Scientist: The target is a DUF2267 domain-containing protein from Thermodesulfobacteriota.

Target sequence: MDRRKRLTAEQIIQQYKETISHLGEQKSKEERNRHFTKIRARAEEIVMLLNADCSYVSVADQLCDYLELDKCEHLRQQLLCTIAMLERISQMELPKTAKLSEDAPREMLVRHLYSDVWIKDNDPKGDEFIKFVHHHFILAGIHLSRENVTRIVNDIPDELFQIYESLRGRSQDDAGSD

Starting minibinder: MTKEEKIEVMEKIFDDAAEMVEEFEELYTSGLFSKEEAKQLRKGIDDDAKIAAAAKKVLDELEKQ

Predicted starting complex, target first:
Amino acid sequence: MDRRKRLTAEQIIQQYKETISHLGEQKSKEERNRHFTKIRARAEEIVMLLNADCSYVSVADQLCDYLELDKCEHLRQQLLCTIAMLERISQMELPKTAKLSEDAPREMLVRHLYSDVWIKDNDPKGDEFIKFVHHHFILAGIHLSRENVTRIVNDIPDELFQIYESLRGRSQDDAGSD
Amino acid sequence: MTKEEKIEVMEKIFDDAAEMVEEFEELYTSGLFSKEEAKQLRKGIDDDAKIAAAAKKVLDELEKQ
Repeated sequence: MDRRKRLTAEQIIQQYKETISHLGEQKSKEERNRHFTKIRARAEEIVMLLNADCSYVSVADQLCDYLELDKCEHLRQQLLCTIAMLERISQMELPKTAKLSEDAPREMLVRHLYSDVWIKDNDPKGDEFIKFVHHHFILAGIHLSRENVTRIVNDIPDELFQIYESLRGRSQDDAGSD
Repeated sequence: MTKEEKIEVMEKIFDDAAEMVEEFEELYTSGLFSKEEAKQLRKGIDDDAKIAAAAKKVLDELEKQ
């Protein structure tokens, strides 16, 4: 998804409804491999960028410190393990799905509402955002108690919301730039 | 590396990690994977989100210099 182009709440709800209507439909092996190829390319680029930093005070070392990793080699190994995992999954026969959870699409709806629509603050676990999510869940046909909505929002790692906060600061709505 | 070059590298790492999160999310929300595979995809999302968050912290420190 192009993170520089903001969606409306209506468009985000429509994407959720389409995701739910297609839940359990298999992606072709080719479609899955396109996602894999993009992930591999980004992972390889991160490895290459980390290796280019040869100063005495390495930004790669600072990055690894925040990740609680001893050395950048451990981050490289983590990325290589990710690539290996994706290759294994890409070669597998697609399993028949048993019973599918709506939890992942609901989580995506929350994150997109935060990323593209929410402008009041950077408090995604505050009462105002949770009320906002609850309202839009109802519009999307998700009829959960406020307590269950709160639980869904609280289960999203803070790091995922931090991505959207950073992207908001760098993104401009460029309505005439197409 | 200059300060500007360090910033550029970290911005690129942030952008790459954020894109990996989006691509993993497309796979994860497909609902087509076994319980173990879905767990591995979720780990990929969380790991890459941590990389993006860490890159942002490094960028904040560089901007203070």

Colleague: Every structure here is computed, as is each verdict on whether binding rises, falls or holds.

Scientist: The first round changes binder Lys6 to Tyr and Ile45 to His. The old residues touch target Val59 and Leu160, respectively. What happens?

Colleague: Predicted affinity is about the same, so the starting design remains the incumbent, the best so far. Tyr6 keeps Val59 and hydrogen-bonds to target Gln62, while His45 trades Leu160 for a hydrogen bond to target Tyr164. Gains and losses may cancel.

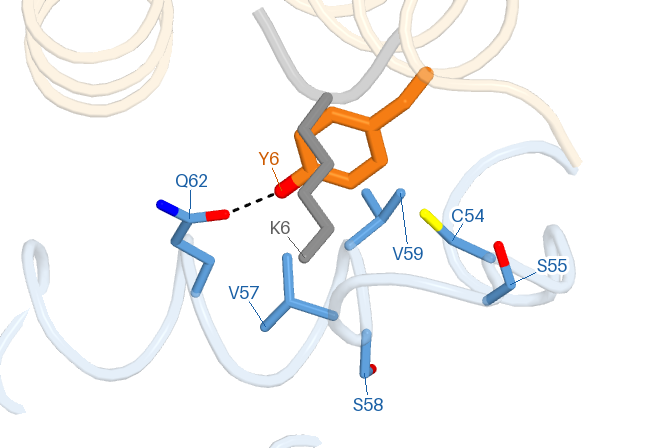
Binder Lys6 to Tyr near target Val59 and Gln62, with the old side chain gray, the new one orange and target residues blue. Only one of the repeated predictions is pictured each time, with dashes for its possible hydrogen bonds; the text follows the consensus of the predictions, so the two can differ.

Scientist: What about binder Ala54 to Gln? The alanine sits against target Tyr66 and Leu67.

Colleague: That is expected to reduce affinity, and is dropped. Gln54 loses both contacts and only grazes target Lys71, while the binder's first helix loses hold of target Val59 and Leu63. A longer, polar side chain probably fits this hydrophobic spot poorly.

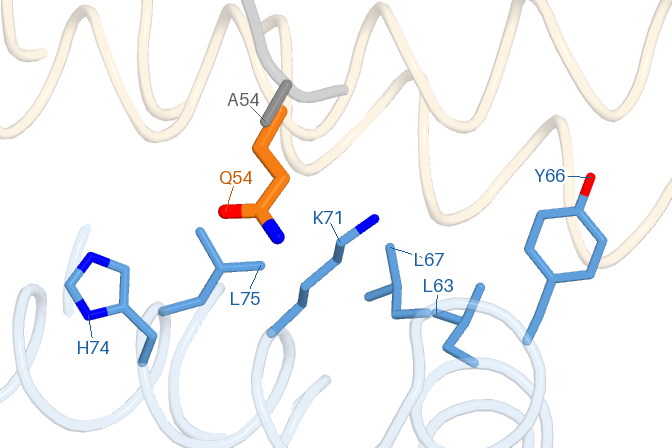
Binder Ala54 to Gln near target Tyr66, Leu67 and Lys71.

Scientist: And binder Asp47 to Glu, where the aspartate touches target Gln78?

Colleague: Predicted binding holds level, so the incumbent stays. Glu47 has the same charge and the same partner, and its extra length finds nothing new.

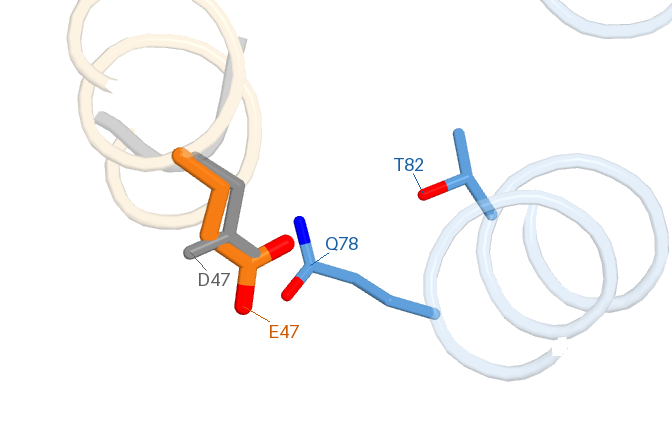
Binder Asp47 to Glu beside target Gln78 and Thr82.

Scientist: Binder Ser30 rests against target Lys27. How does Ser30 to Asp fare?

Colleague: No real change in affinity is expected, and it is not kept. Asp30 still touches Lys27 but forms no salt bridge, despite their opposite charges.

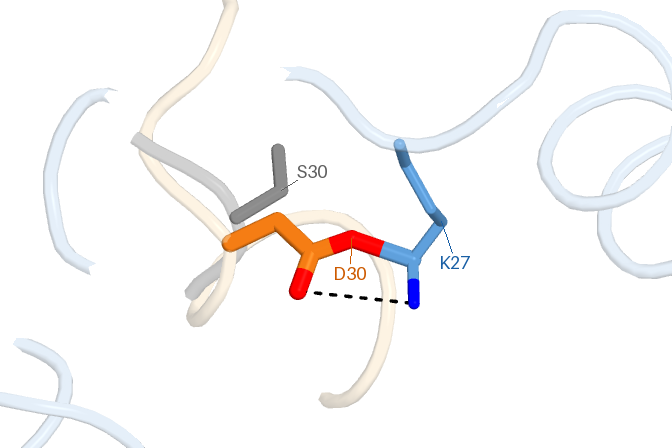
Binder Ser30 to Asp beside target Lys27.

Scientist: Next come binder Asp15 to Tyr and Gly31 to Ala. Asp15 forms a salt bridge with target Arg170, and Gly31 brushes target Thr97 and Leu100.

Colleague: The pair is predicted to bind about as well, leaving the incumbent in place. Tyr15 hydrogen-bonds to Arg170 and lies against target Met1 and Leu167, perhaps making up for the salt bridge. Ala31 reaches target Lys27 as binder Leu32 loses it.

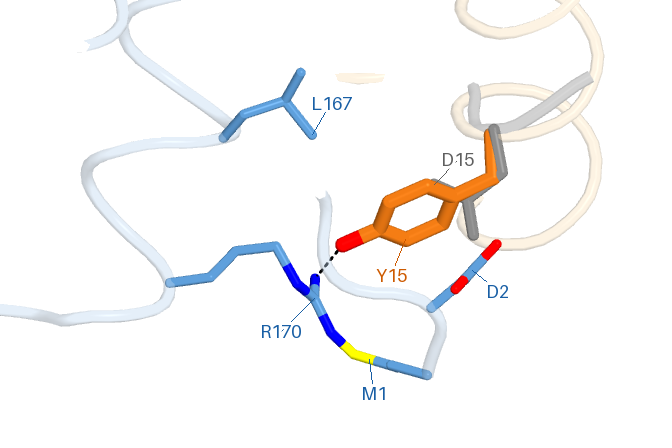
Binder Asp15 to Tyr near target Met1, Leu167 and Arg170.

Scientist: What of binder Ile13 to Lys with Glu26 to Asp? Ile13 nestles among target Ile46, Leu49 and Leu63, and Glu26 touches target His35.

Colleague: This design is predicted to bind far worse and is discarded. Neither new residue holds a steady contact, and the binder shifts, losing grip on target Leu49 and Val59. Putting a charge in a hydrophobic patch is the likelier cause, though the two substitutions are not separated.

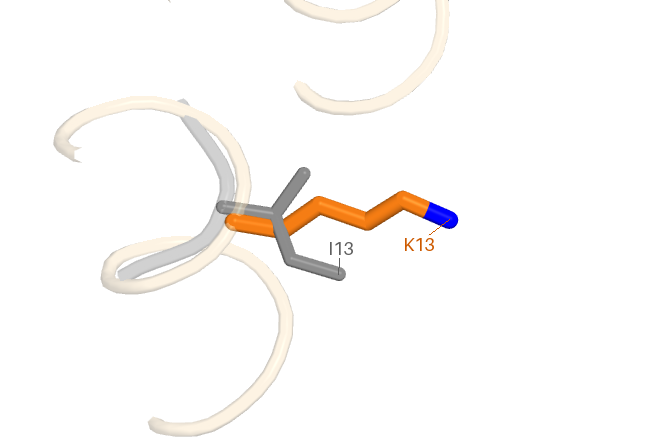
Binder Ile13 to Lys, with the old binder overlaid on the new pose.

Scientist: Then binder Thr29 to Val and Gln40 to Trp, where the originals touch target Ala104 and Met85, respectively?

Colleague: Expected affinity hardly moves, so neither is adopted. Val29 adds target Met108, and Trp40 spreads over target Thr82, Met85, Leu86 and Ile89. Binder Phe24 loses Met85, however, so the tryptophan may partly replace existing packing.

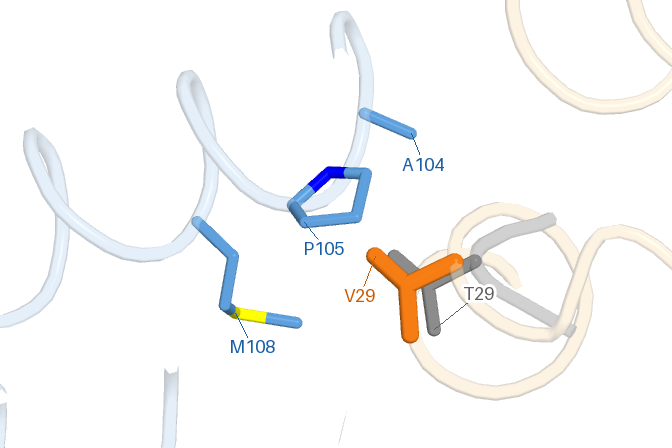
Binder Thr29 to Val near target Ala104, Pro105 and Met108.

Scientist: Take binder Glu23 to Asp and Lys56 to Pro. Glu23 hydrogen-bonds to target His35, touches Ile39 and forms a salt bridge with Lys38. Lys56 leans on target Ser166.

Colleague: Together they are expected to reduce affinity, and the incumbent stands. Asp23 preserves those interactions, whereas Pro56 only skims Ser166. Proline lacks the backbone hydrogen that a helix relies on, making it the more plausible culprit.

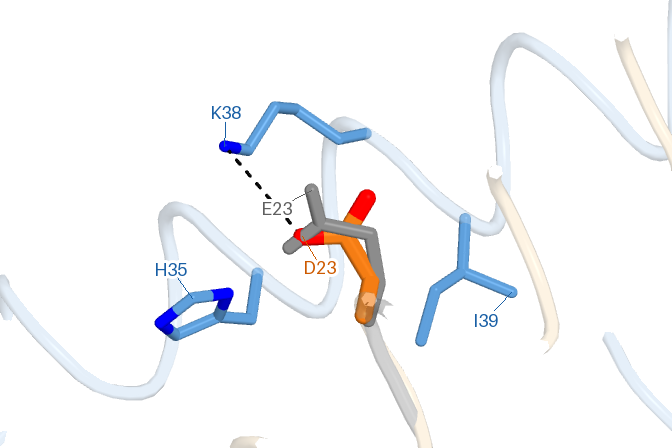
Binder Glu23 to Asp beside target His35, Lys38 and Ile39.

Scientist: How about binder Met20 to Gln and Glu22 to Ala? Met20 lies against target Ile39, Arg42 and Ala43, while Glu22 just reaches target Met1.

Colleague: The variant is predicted to bind worse and is set aside. Gln20 keeps those neighbors and hydrogen-bonds to the Ile39 backbone, while Ala22 has no lasting contact. Burying a polar amide may cost more than that bond repays, but Ala22 could share the blame.

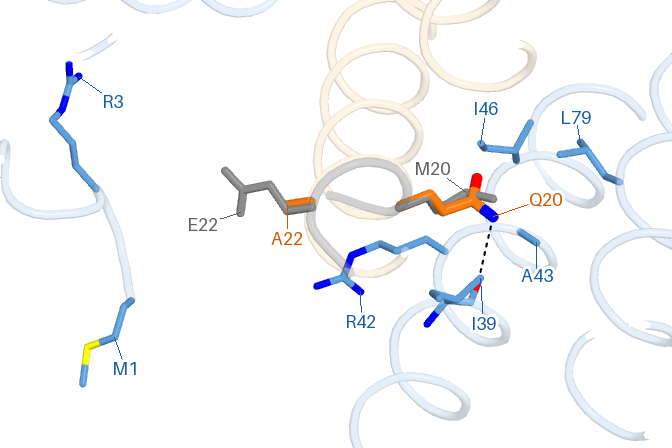
Binder Met20 to Gln and Glu22 to Ala, with target Met1, Ile39, Arg42 and Ala43.

Scientist: Binder Leu32, in the loop between the helices, runs along target Gly24 through Lys27. What does Leu32 to Met do?

Colleague: It leaves predicted affinity essentially unchanged and is not retained. Met32 touches target Lys27 and Arg32, but another hydrophobic side chain presumably offers these charged residues little.

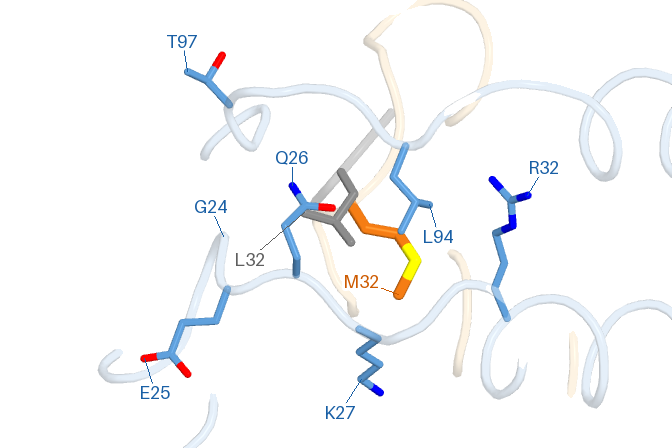
Binder Leu32 to Met near target Gly24 through Lys27 and Arg32.

Scientist: And binder Leu32 to Glu with Gln40 to Glu, starting from that same loop contact and the glutamine's contact with target Met85?

Colleague: This pair is expected to enhance affinity and becomes the incumbent. Glu32 forms a salt bridge with target Arg32 and hydrogen-bonds to the backbone of target Lys27. Glu40 keeps Met85 and pairs with target Arg88. Acidic groups seem to suit these basic surroundings, though this round cannot divide the credit.

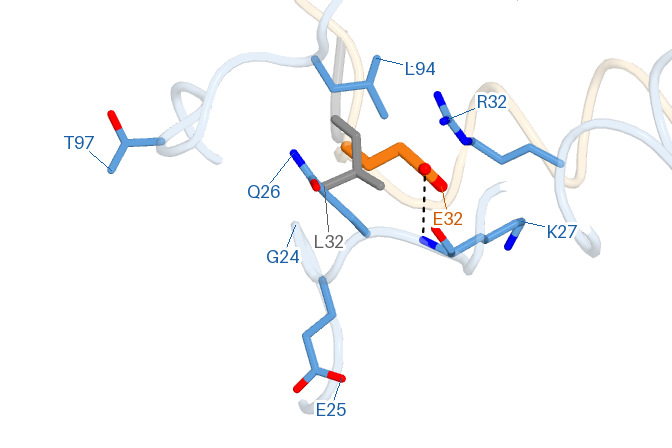
Binder Leu32 to Glu near target Gln26, Lys27 and Arg32.

Scientist: Binder Glu40 now touches target Met85 and Arg88. What follows from Glu40 to Ser?

Colleague: Binding is predicted to be similar, and Glu40 stays. Ser40 retains Met85 without the salt bridge. That bridge therefore looks dispensable, pointing to binder Glu32 as the likelier source of the earlier gain.

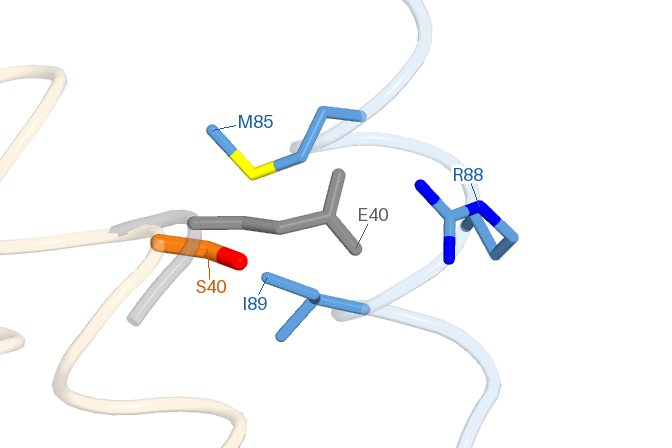
Binder Glu40 to Ser near target Met85, Arg88 and Ile89.

Scientist: Consider binder Ala17 to Phe with Glu23 to Asp. Ala17 grazes target Ile46, and Glu23 engages target His35, Lys38 and Ile39.

Colleague: The prediction is a tie, so the incumbent carries on. Phe17 settles against target Ile46 and Leu79, but binder Lys12 and Ile13 lose target Leu49, possibly offsetting that. Asp23 exchanges the His35 hydrogen bond for a salt bridge with target Arg42. Its apparent tolerance here adds to the suspicion of Pro56 earlier.

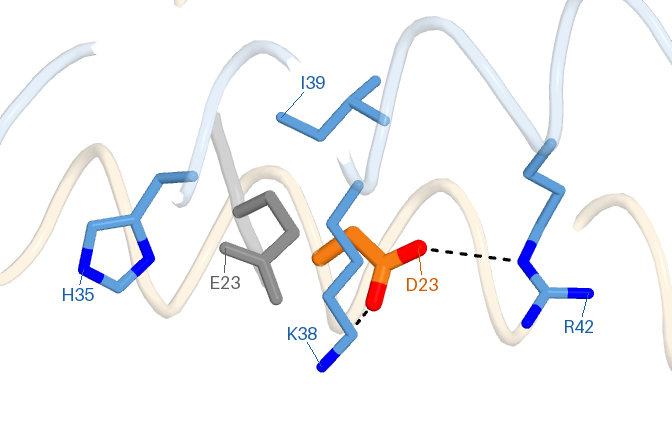
Binder Glu23 to Asp near target His35, Lys38, Ile39 and Arg42.

Scientist: What about binder Lys56 to Asn, where the lysine meets target Ser166?

Colleague: It is predicted to bind better, giving a new incumbent. Asn56 hydrogen-bonds to target Arg4 and the backbone of target Ser166 and Leu167. Binder Glu11 also pairs with Arg4, although binder Asp15 loses target Arg170. Removing a positive charge near these arginines may help, provided the helix stays intact.

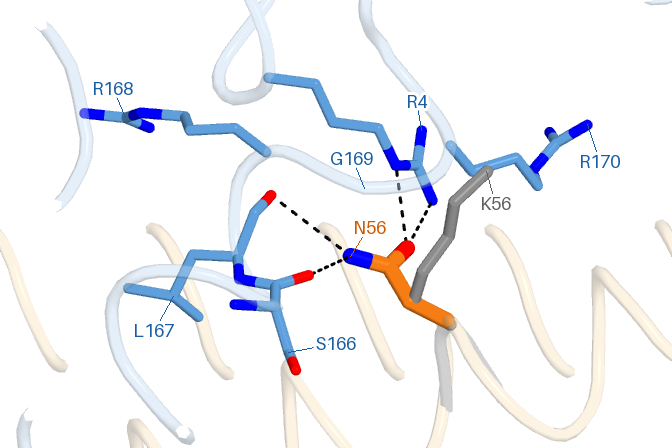
Binder Lys56 to Asn near target Arg4, Ser166 and Leu167, with the old binder overlaid on the new pose.

Scientist: Now binder Thr29 to Trp and Ala54 to Phe. Thr29 contacts target Ala104, Pro105 and Met108, and Ala54 contacts target Leu67.

Colleague: They are expected to reduce affinity sharply and are rejected. Trp29 moves to target Met108 and His112, and Phe54 adds target Leu75, but the binder loses contacts with target Val59 and the salt bridge to Arg4. Either ring could be levering the binder away. Gln54 also cost the Val59 contacts, suggesting limited room at position 54.

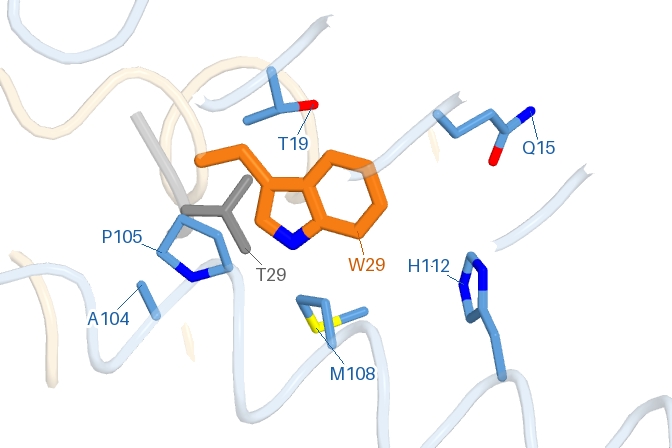
Binder Thr29 to Trp near target Ala104, Pro105, Met108 and His112.

Scientist: And binder Glu40 to Arg with Asn56 to Met? Glu40 touches target Met85 and Arg88, while Asn56 bonds to target Arg4, Ser166 and Leu167.

Colleague: Predicted affinity is comparable, so the incumbent is kept. Arg40 holds Met85 without the salt bridge, and Met56 replaces the hydrogen bonds with packing against target Arg3, Leu167 and Arg170. Position 40 again seems permissive, and position 56 may accept more than one uncharged side chain.

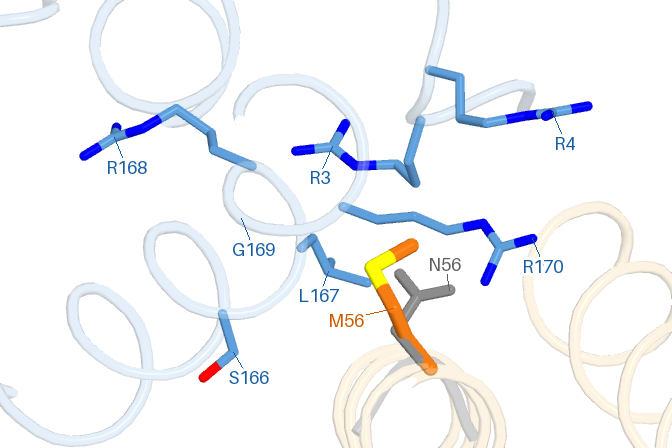
Binder Asn56 to Met near target Arg3, Arg4, Leu167 and Arg170.

Scientist: Which design is best overall?

Colleague: The one carrying Leu32 to Glu, Gln40 to Glu and Lys56 to Asn. It is predicted to bind far better than the start, with a confidently modelled interface in which binder Glu32 now forms its salt bridge with target Lys27.

Final sequence: MTKEEKIEVMEKIFDDAAEMVEEFEELYTSGEFSKEEAKELRKGIDDDAKIAAAANKVLDELEKQ

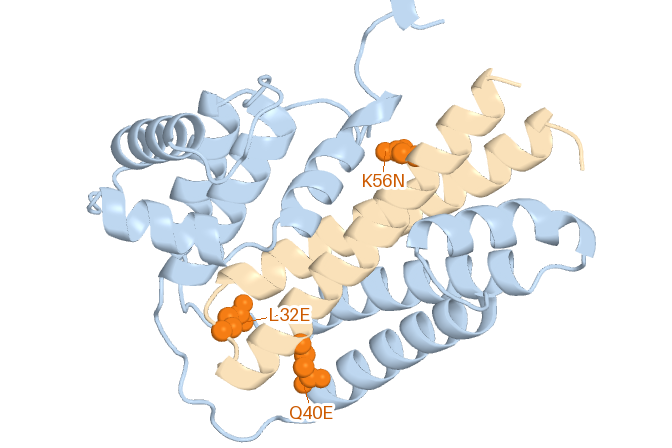
The whole final complex, with the target pale blue, the binder pale orange and side chains that differ from the start as orange spheres.

Scientist: So what does this target want from a binder?

Colleague: The predictions favor a hydrophobic center, with binder Ile13 against target Leu49 and Leu63, Met20 against target Ile39 and Ala43, and a small Ala54 beside target Leu67. Binder Met10 and Phe24 also supply nonpolar contacts, though neither was varied.

Around that center, they favor an acidic residue at binder position 32, facing target Lys27 and Arg32, and an uncharged one such as Asn at 56, near the target's arginines. Position 40 accepts varied chemistry.

The substitutions to avoid, mostly inferred from paired changes, are a charge at 13, a polar group at 20, proline at 56, bulk at 54 and possibly tryptophan at 29. Extra contacts alone do not ensure better predicted binding, especially when existing packing is lost.